The target is a bacterial isoprenyl transferase.

Target sequence: MPNHVAIVMDGNGRWATQRGLRRTEGHKMGEAVVIDIACGAIELGIKWLSLYAFSTENWKRSAEEVRFLMGFNRDVVRRRRENLKEMGVRIRWVGSRPRLWRSVINELAVAEQMTKYNDVITINYCVNYGGRTEIADATRQIAREVAAGRLNPERISESTISRYMQRPDIPDVDLFLRTSGEQRSSNFMLWQAAYAEYIFQDKLWPDYDRRDLWAACEEYASRNRRFGSA

Starting nanobody, numbered sequentially rather than by an antibody scheme: DVQLVESGGGLVQAGGSLRLSCAASGFTDDDLIDYWGRQAPGKGREWVSGIIPEDDFAAYASSVKGRFTISRDNAKNTLYLQMNNLKPEDTALYYCAKSLIGKPNREYWGQGTQVTVSS

Backbone model:
């Protein structure tokens, strides 16, 4: 089983449009899927689950959809954090502050505090996340440490970059999943997923459930058996 | 030198009230969330309530919502928890804490104050 699974939860808008519904209806349907996938990940023994809830590029969507997604993320975190705590989930926010609603940040801060001693699974809830932004921020911090004389620039390595990422304890991604048929990372977990197995699934996020996660993990295991030691 | 000191605990009958205080000193960090937690005998730690006064934001665990009120006096650098309609299940060691938002490995704790609610 993979230790860390990252998921680009794609297809909510398309699911709704195909049915003549507003895109916001697709996002509402996706909430229950997140809970089902958290349960399925626990059943499989996955220890780290990273969910791409809102990217730095999503600010380009319509003002209506952006406002909905901000309120939706705030409300989902508020509604679900006690249930997730009871399941043994440790919740973490991963993302940037600029433009993100303070109310979303505050509800995520509470969720993180409520669940910090849980150890069944860690869920990285990635809101206002961009991989390039994360690397740029790490680079800025490294430059400040060099300027202060606390870091030798000749000693900067891959491990240095990893230590200065927003959450340095996040392990490398083993399995990177994307729903909705698109075959690209879309700036998700760029550093952490450098060696990940990528599986792209055609199913739209509202139609997804833990059985689809099981199937992806089985394919992952099959790939490792085929490409193990000579 | 950072310090958090709780006070105001004690023995109270069910239905009664207490107000807990947490005096803070030595903090220079920005962007902190202040909160109360509790630990009942033989149980794990439970988050009770948190506040970010600058954002006019307070949150409560469902078990205490409507009965407890968190507040902070910024001039005195003191965090409060007003506890009303206390129940025997509220019996616990209550502690205050400060955590850096988005970086929870920067966290500070008080020693705690005991609250005992008799039936």
């Amino acid at each position: 089983m993979p230790n860390h699974v990252a998921i680009v939860m794609d297809g909510n808008g398309r699911w709704a449009t195909q049915r003549g519904l507003r895109r916001t209806e697709g996002h509402k349907m996706g909430e229950a899927v997140v809970i089902d996938i958290a349960c399925g990940a626990i059943e499989l023994g996955i220890k780290w689950l990273s969910l791409y809830a809102f990217s730095t590029e999503n600010w380009k969507r319509s003002a209506e959809e952006v406002r909905f997604l901000m309120g939706f993320n705030r409300d989902v975190v508020r509604r679900r954090r006690e249930n997730l705590k009871e399941m043994g989930v440790r919740i973490r926010w991963v993302g940037s502050r600029p433009r993100l609603w303070r109310s979303v940040i505050n509800e995520l801060a509470v969720a993180e505090q409520m669940t910090k001693y849980n150890d069944v699974i860690t869920i990285n809830y990635c809101v206002n996340y961009g991989g390039r932004t994360e690397i740029a921020d790490a680079t800025r911090q490294i430059a400040r440490e060099v300027a202060a004389g606390r870091l030798n620039p000749e000693r900067i390595s891959e491990s240095t970059i990893s230590r200065y990422m927003q959450r340095p304890d996040i392990p490398d991604v083993d399995l990177f999943l994307r729903t909705s048929g698109e075959q690209r990372s879309s700036n998700f977990m760029l550093w952490q997923a450098a060696y990940a197995e990528y599986i792209f699934q055609d199913k739209l996020w509202p139609d997804y459930d833990r059985r689809d996660l099981w199937a992806a993990c089985e394919e992952y295991a099959s790939r490792n058996r085929r490409f193990g030691s000579a | 030198d950072v310090q958090l000191v709780e006070s105001g605990g004690g023995l109270v009958q069910a239905g009664g009230s207490l107000r807990l205080s947490c005096a803070a000193s030595g903090f220079t960090d920005d962007d902190l969330i202040d909160y109360w937690g509790r630990q009942a005998p033989g149980k794990g730690r439970e988050w009770v309530s948190g506040i970010i006064p600058e954002d006019d934001f307070a949150a409560y665990a469902s078990s205490v919502k409507g009965r407890f009120t968190i507040s902070r006096d910024n001039a005195k650098n003191t965090l409060y928890l007003q506890m009303n309609n206390l129940k025997p299940e509220d019996t616990a060691l209550y502690y205050c804490a400060k955590s850096l938002i988005g970086k929870p490995n920067r966290e500070y704790w008080g020693q705690g104050t005991q609250v005992t609610v008799s039936s």

All structures and binding effects here are computer predictions, not measurements.

What does I33Y+G50S+N105W do to the starting design?

Binder Ile33, in CDR1, rests against target Gln113, while Gly50 in CDR2 and Asn105 in CDR3 have no steady partners. The trial brings a large predicted gain and becomes the incumbent.

The pose shifts. Tyr33 hydrogen-bonds to target Arg102 and Asn106 and lies against Ala109. Ser50 meets target Val110 and hydrogen-bonds to Gln113, contacts that binder Trp47 gives up, and Trp105 covers target Glu112 and Arg167. The new side chains probably fill unused space, though this trial cannot divide the credit.

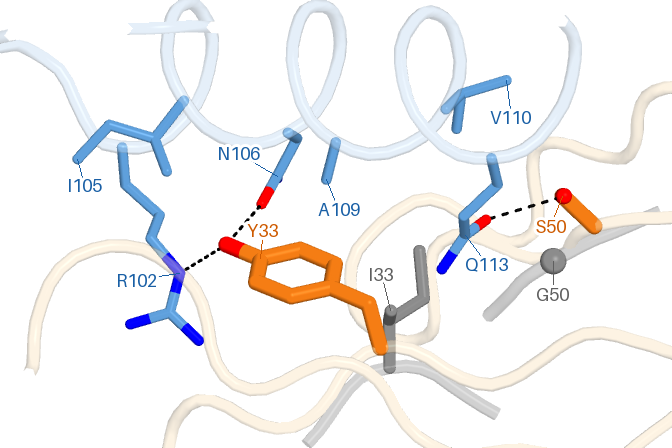
I33Y and G50S beside target Arg102, Asn106, Val110 and Gln113, with old side chains gray, new ones orange and target residues blue. The close-ups each come from a single predicted structure, whose polar contacts are dashed; a bond that most other predictions lack is treated as absent in the text.

How does D34H+E54H+W105Y compare?

In the incumbent, CDR1 Asp34 grazes target Gln113, CDR2 Glu54 hydrogen-bonds to target Asn106, and Trp105 lies on target Glu112 and Arg167. Predicted binding is weaker, so the incumbent stays.

His34 remains marginal and His54 loses the hydrogen bond. Tyr105 keeps target Arg167 and bonds to Lys116 and the Gln166 backbone, but these additions apparently do not offset the losses.

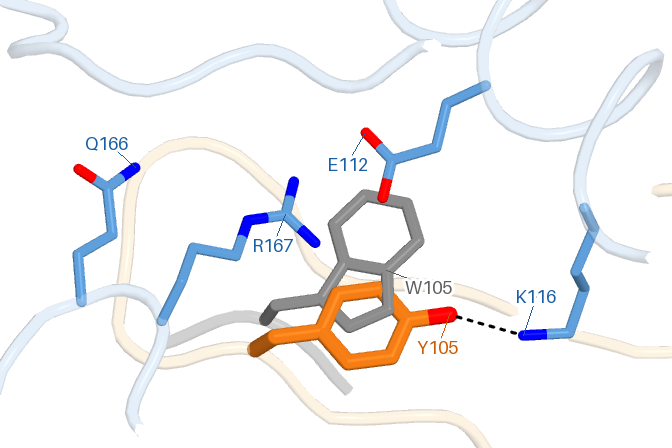
W105Y with target Glu112, Lys116, Gln166 and Arg167.

What about W105R alone?

This replaces the binder ring lying against target Glu112 and Arg167. The result is a predicted loss, and tryptophan is retained.

Arg105 finds no lasting partner, and binder Glu107 stops packing against target Lys116. A flexible positive side chain is probably a poor substitute for a broad ring next to the target's own arginine.

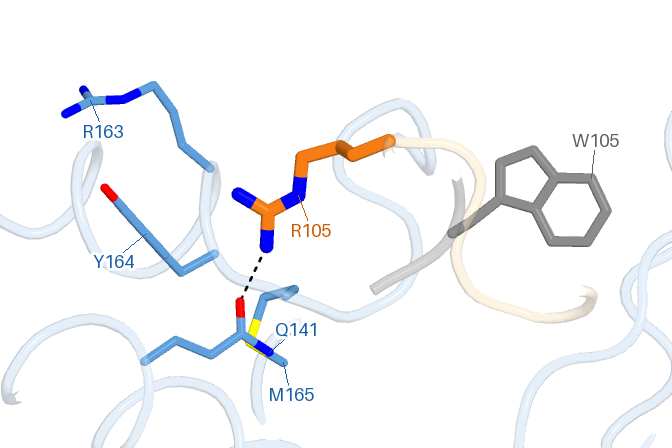
W105R, with the old binder laid onto the new pose, and target Gln141, Arg163, Tyr164 and Met165.

What happens with S50T+E54Y+W105D?

Binder Ser50 contacts target Val110 and Gln113, Glu54 bonds to target Asn106, and Trp105 covers target Glu112 and Arg167. Predicted affinity is much lower, and the set is dropped.

Thr50 only brushes target Gln113, Tyr54 has no stable contact, and Asp105 just reaches target Pro168. Binder Tyr33 also loses target Asn106. With all three sites disengaging, no single mutation can be blamed.

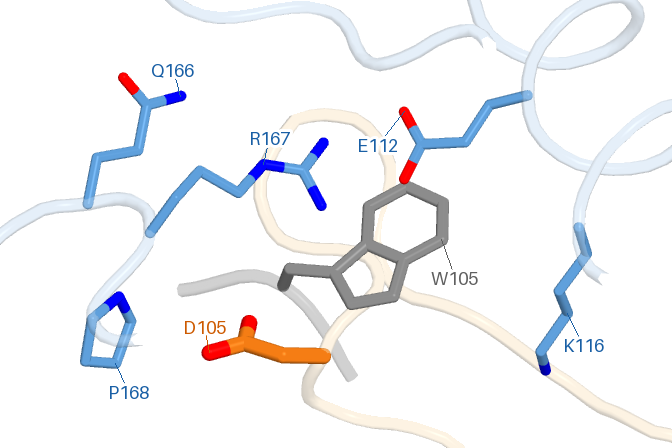
W105D with target Glu112, Lys116, Gln166, Arg167 and Pro168.

How does S50A fare?

The mutation removes the hydroxyl from binder Ser50, which sits against target Val110 and hydrogen-bonds to Gln113. The variant is far inferior by the score and is set aside.

No reliable pose emerges, so its contacts cannot be read. Loss of the hydrogen bond is a plausible cause.

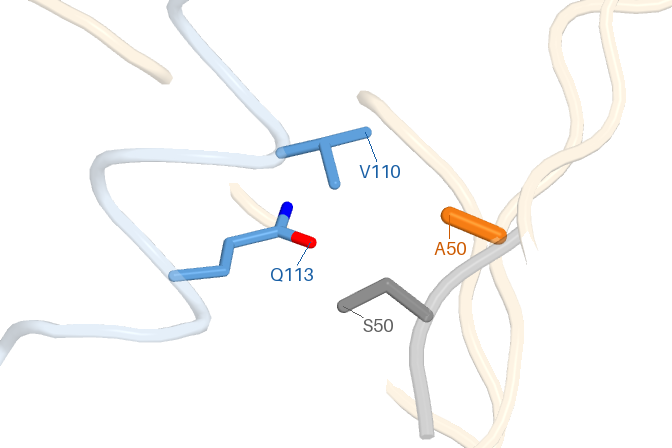
S50A beside target Val110 and Gln113.

What is the effect of E107P?

Binder Glu107, in CDR3, lies against target Lys116 and forms a salt bridge with it. A large predicted loss follows, leaving the incumbent in place.

The variant cannot be placed on the target with confidence. Proline removes the charge and restricts the backbone, and either could matter.

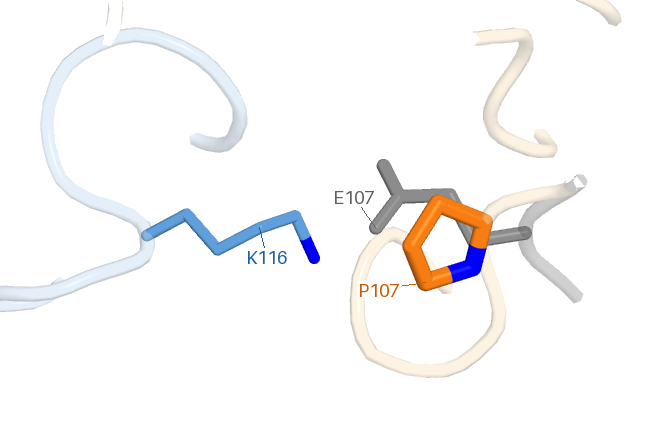
E107P, laid onto the earlier design's pose, with target Lys116.

Where does S50E lead?

A longer, charged side chain replaces binder Ser50 at its contact with target Val110 and Gln113. Predicted binding is much weaker, so serine stays.

The pose is again uncertain. Together with the alanine trial, this suggests a site that needs a hydrogen-bonding group but has little room. Even threonine lost the bond, although other mutations accompanied it.

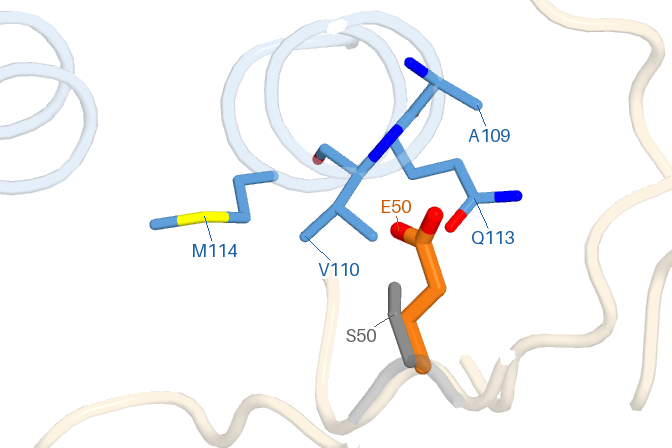
S50E, laid onto the earlier design's pose, with target Ala109, Val110, Gln113 and Met114.

What does Y33H change?

Binder Tyr33 hydrogen-bonds to target Arg102 and Asn106, rests against Asn106 and Ala109, and has a backbone hydrogen bond with Gln113. By the score, histidine is far inferior, and it is not kept.

His33 preserves all of these except the bond to target Arg102. The shorter ring probably cannot match the reach of tyrosine's hydroxyl, though this may not explain the whole loss.

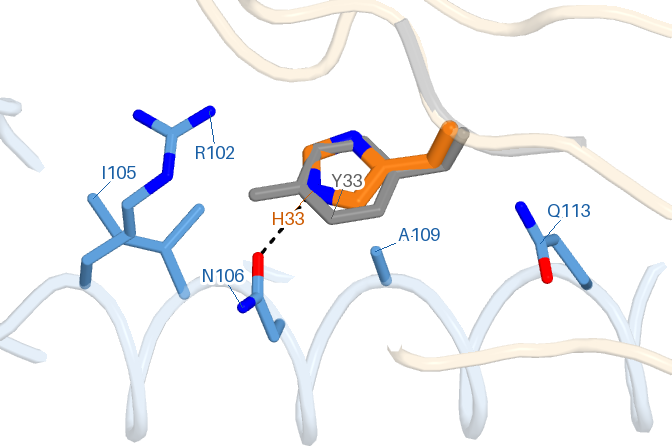
Y33H with target Arg102, Asn106, Ala109 and Gln113.

And D31P?

Binder Asp31, in CDR1, leans on target Arg97 and forms salt bridges with Arg97 and Arg102. Predicted affinity is far lower, and the incumbent stands.

There is no dependable pose to inspect. Proline cannot pair with the arginines as a carboxylate does, and it may also distort the loop.

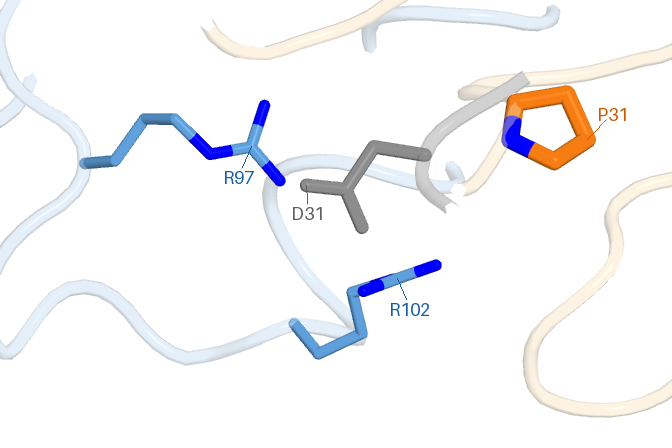
D31P, laid onto the earlier design's pose, with target Arg97 and Arg102.

How does Y33L turn out?

Leucine replaces the binder tyrosine that bonds to target Arg102 and Asn106 and covers Ala109. This gives a large predicted loss, so tyrosine remains.

Leu33 still touches target Asn106 and keeps the backbone bond with Gln113, but loses the other hydrogen bonds and the Ala109 contact. Despite some new packing by CDR3, hydrophobic bulk alone seems insufficient here.

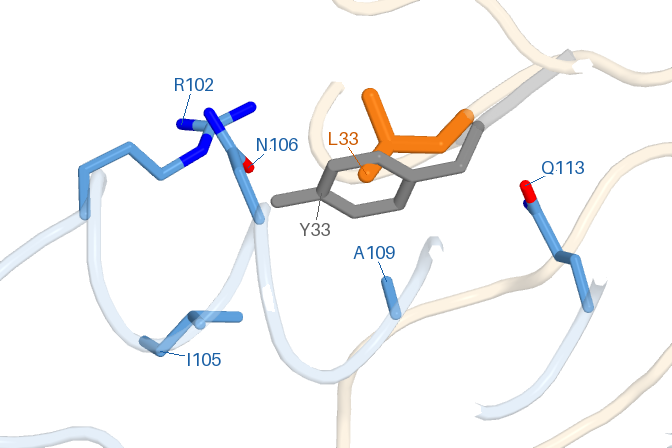
Y33L with target Arg102, Asn106, Ala109 and Gln113.

What comes of D34L+I101M+W105K?

Binder Asp34 skims target Gln113, and Trp105 covers target Glu112 and Arg167. CDR3 Ile101 nestles against target Trp93 and Ala109, with a backbone hydrogen bond to Arg97. Predicted binding is far weaker, and none of the mutations is kept.

In a shifted pose, Leu34 and Lys105 lack steady contacts, Met101 touches target Trp93 and Gln166, and binder Asp31 loses its salt bridges. Lysine echoes the earlier arginine at position 105, but its share of the loss is not isolated.

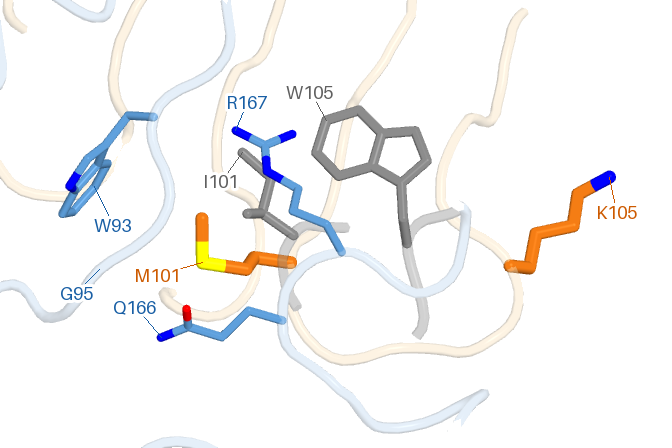
I101M and W105K, with the old binder laid onto the new pose, and target Trp93, Gly95, Gln166 and Arg167.

How does D55E+I101L do?

Binder Asp55, in CDR2, has no steady partner in the incumbent, while Ile101 contacts target Trp93, Ala109 and Arg97. Predicted affinity is higher, making this the new incumbent.

Leu101 keeps the same contacts. Glu55 forms a salt bridge with target Arg78 and hydrogen-bonds to Asn106, although it approaches the like charge of target Glu107. Binder Tyr35 and Phe57 also gain packing against target Lys116 and Val110, respectively. Glutamate's extra reach may help, but neither mutation is tested alone.

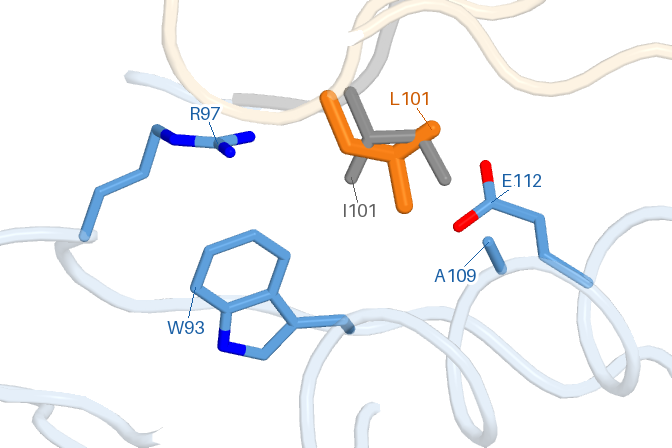
I101L with target Trp93, Arg97, Ala109 and Glu112.

What follows from K103P?

Binder Lys103, in CDR3, makes no consistent contact with the target. The variant is superior by the score and takes over as the incumbent.

Pro103 rests against target Gln166 and accepts a backbone hydrogen bond from Arg97. Nearby, binder Gly102 gains a backbone bond to target Arg97, and Leu101 reaches target Ile105. Proline may hold the loop in a suitable shape, and removing a positive charge near the target's arginines could also help.

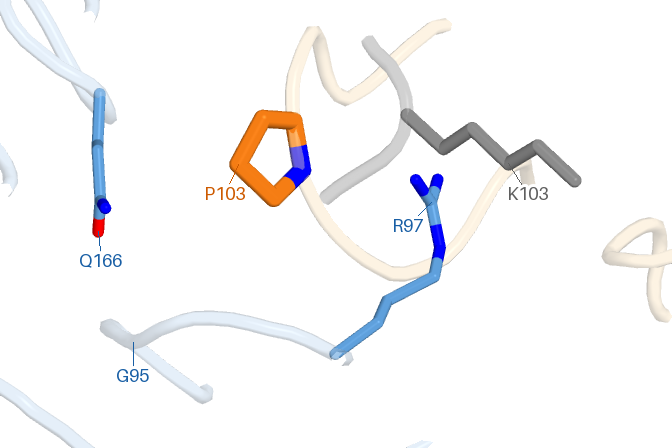
K103P, with the old binder laid onto the new pose, and target Gly95, Arg97 and Gln166.

What does Y33I+L100D+W105P bring?

Binder Tyr33 now contacts target Arg102, Ile105, Asn106, Ala109 and Gln113. In CDR3, Leu100 grazes target Arg97, and Trp105 lies against target Trp93, Val94, Gln166 and Arg167. The outcome is a predicted loss, and the incumbent is unchanged.

Asp100 gains a salt bridge with target Arg97, but Ile33 keeps only the backbone bond with target Gln113, and Pro105 touches only target Arg167. Losing the aromatic rings probably outweighs the new charge pair.

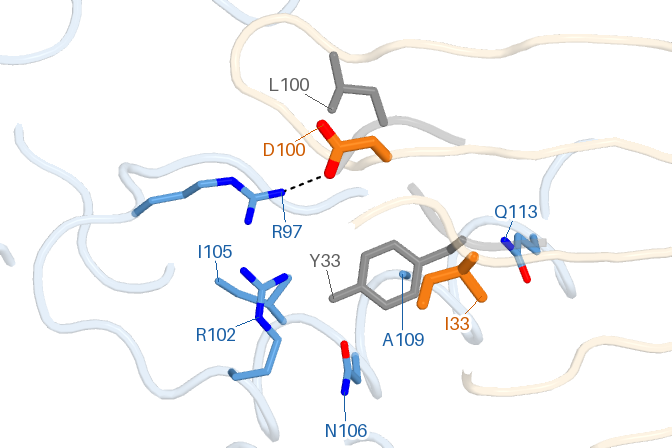
Y33I and L100D with target Arg97, Arg102, Asn106 and Gln113.

What does Y33I do by itself?

It restores the starting residue where binder Tyr33 spans the target helix from Arg102 to Gln113. Predicted affinity is much lower, and tyrosine is kept.

Ile33 touches only target Ala109, and binder Leu101 loses target Trp93 and Ala109. As with histidine and leucine, the missing feature seems to be a ring tipped with a hydroxyl. The milder loss in the previous trial suggests that L100D+W105P partly compensates.

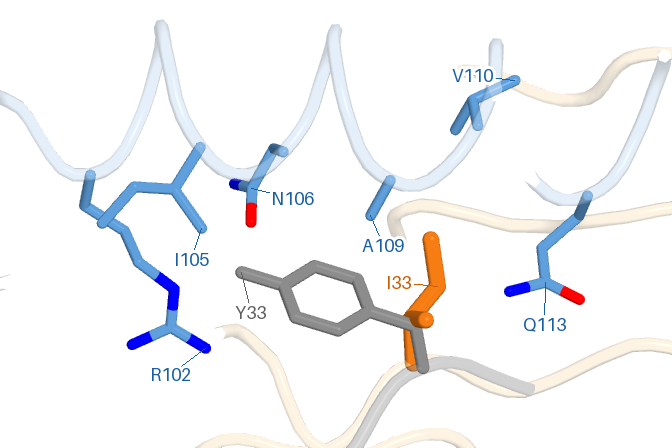
Y33I with target Arg102, Ile105, Asn106, Ala109 and Gln113.

Which design is best overall?

The incumbent carries I33Y+G50S+D55E+I101L+K103P+N105W. Its predicted binding is much stronger than that of the start, and its interface is modelled with confidence.

Final sequence: DVQLVESGGGLVQAGGSLRLSCAASGFTDDDLYDYWGRQAPGKGREWVSSIIPEEDFAAYASSVKGRFTISRDNAKNTLYLQMNNLKPEDTALYYCAKSLLGPPWREYWGQGTQVTVSS

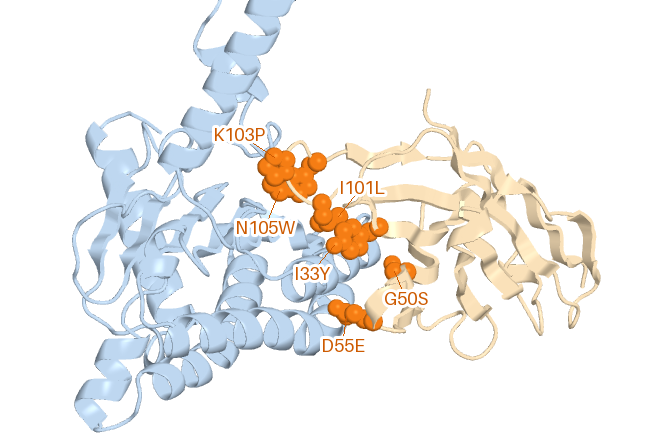
The whole final complex, with the target pale blue, the binder pale orange and side chains that differ from the start as orange spheres.

What does this target want from a binder?

Along the target helix bearing Arg102, Asn106, Val110 and Gln113, the predictions favor packing combined with hydrogen bonds: tyrosine at binder position 33 and a small serine at 50. They favor acidic side chains opposite the target's basic ones, with binder Asp31 facing Arg97 and Arg102, and binder Glu107 facing Lys116. In CDR3 they favor proline at 103 and a broad tryptophan at 105, against target Trp93, Val94, Gln166 and Arg167. Binder Glu55 and hydrophobic Leu101 are supported as a pair. The binder's framework residues Trp47, Tyr95 and Trp109 also make contact but are untested.

The predictions argue against histidine or aliphatic residues at binder position 33, alanine or glutamate at 50, a positive charge at 105, and proline in place of the acids at 31 and 107.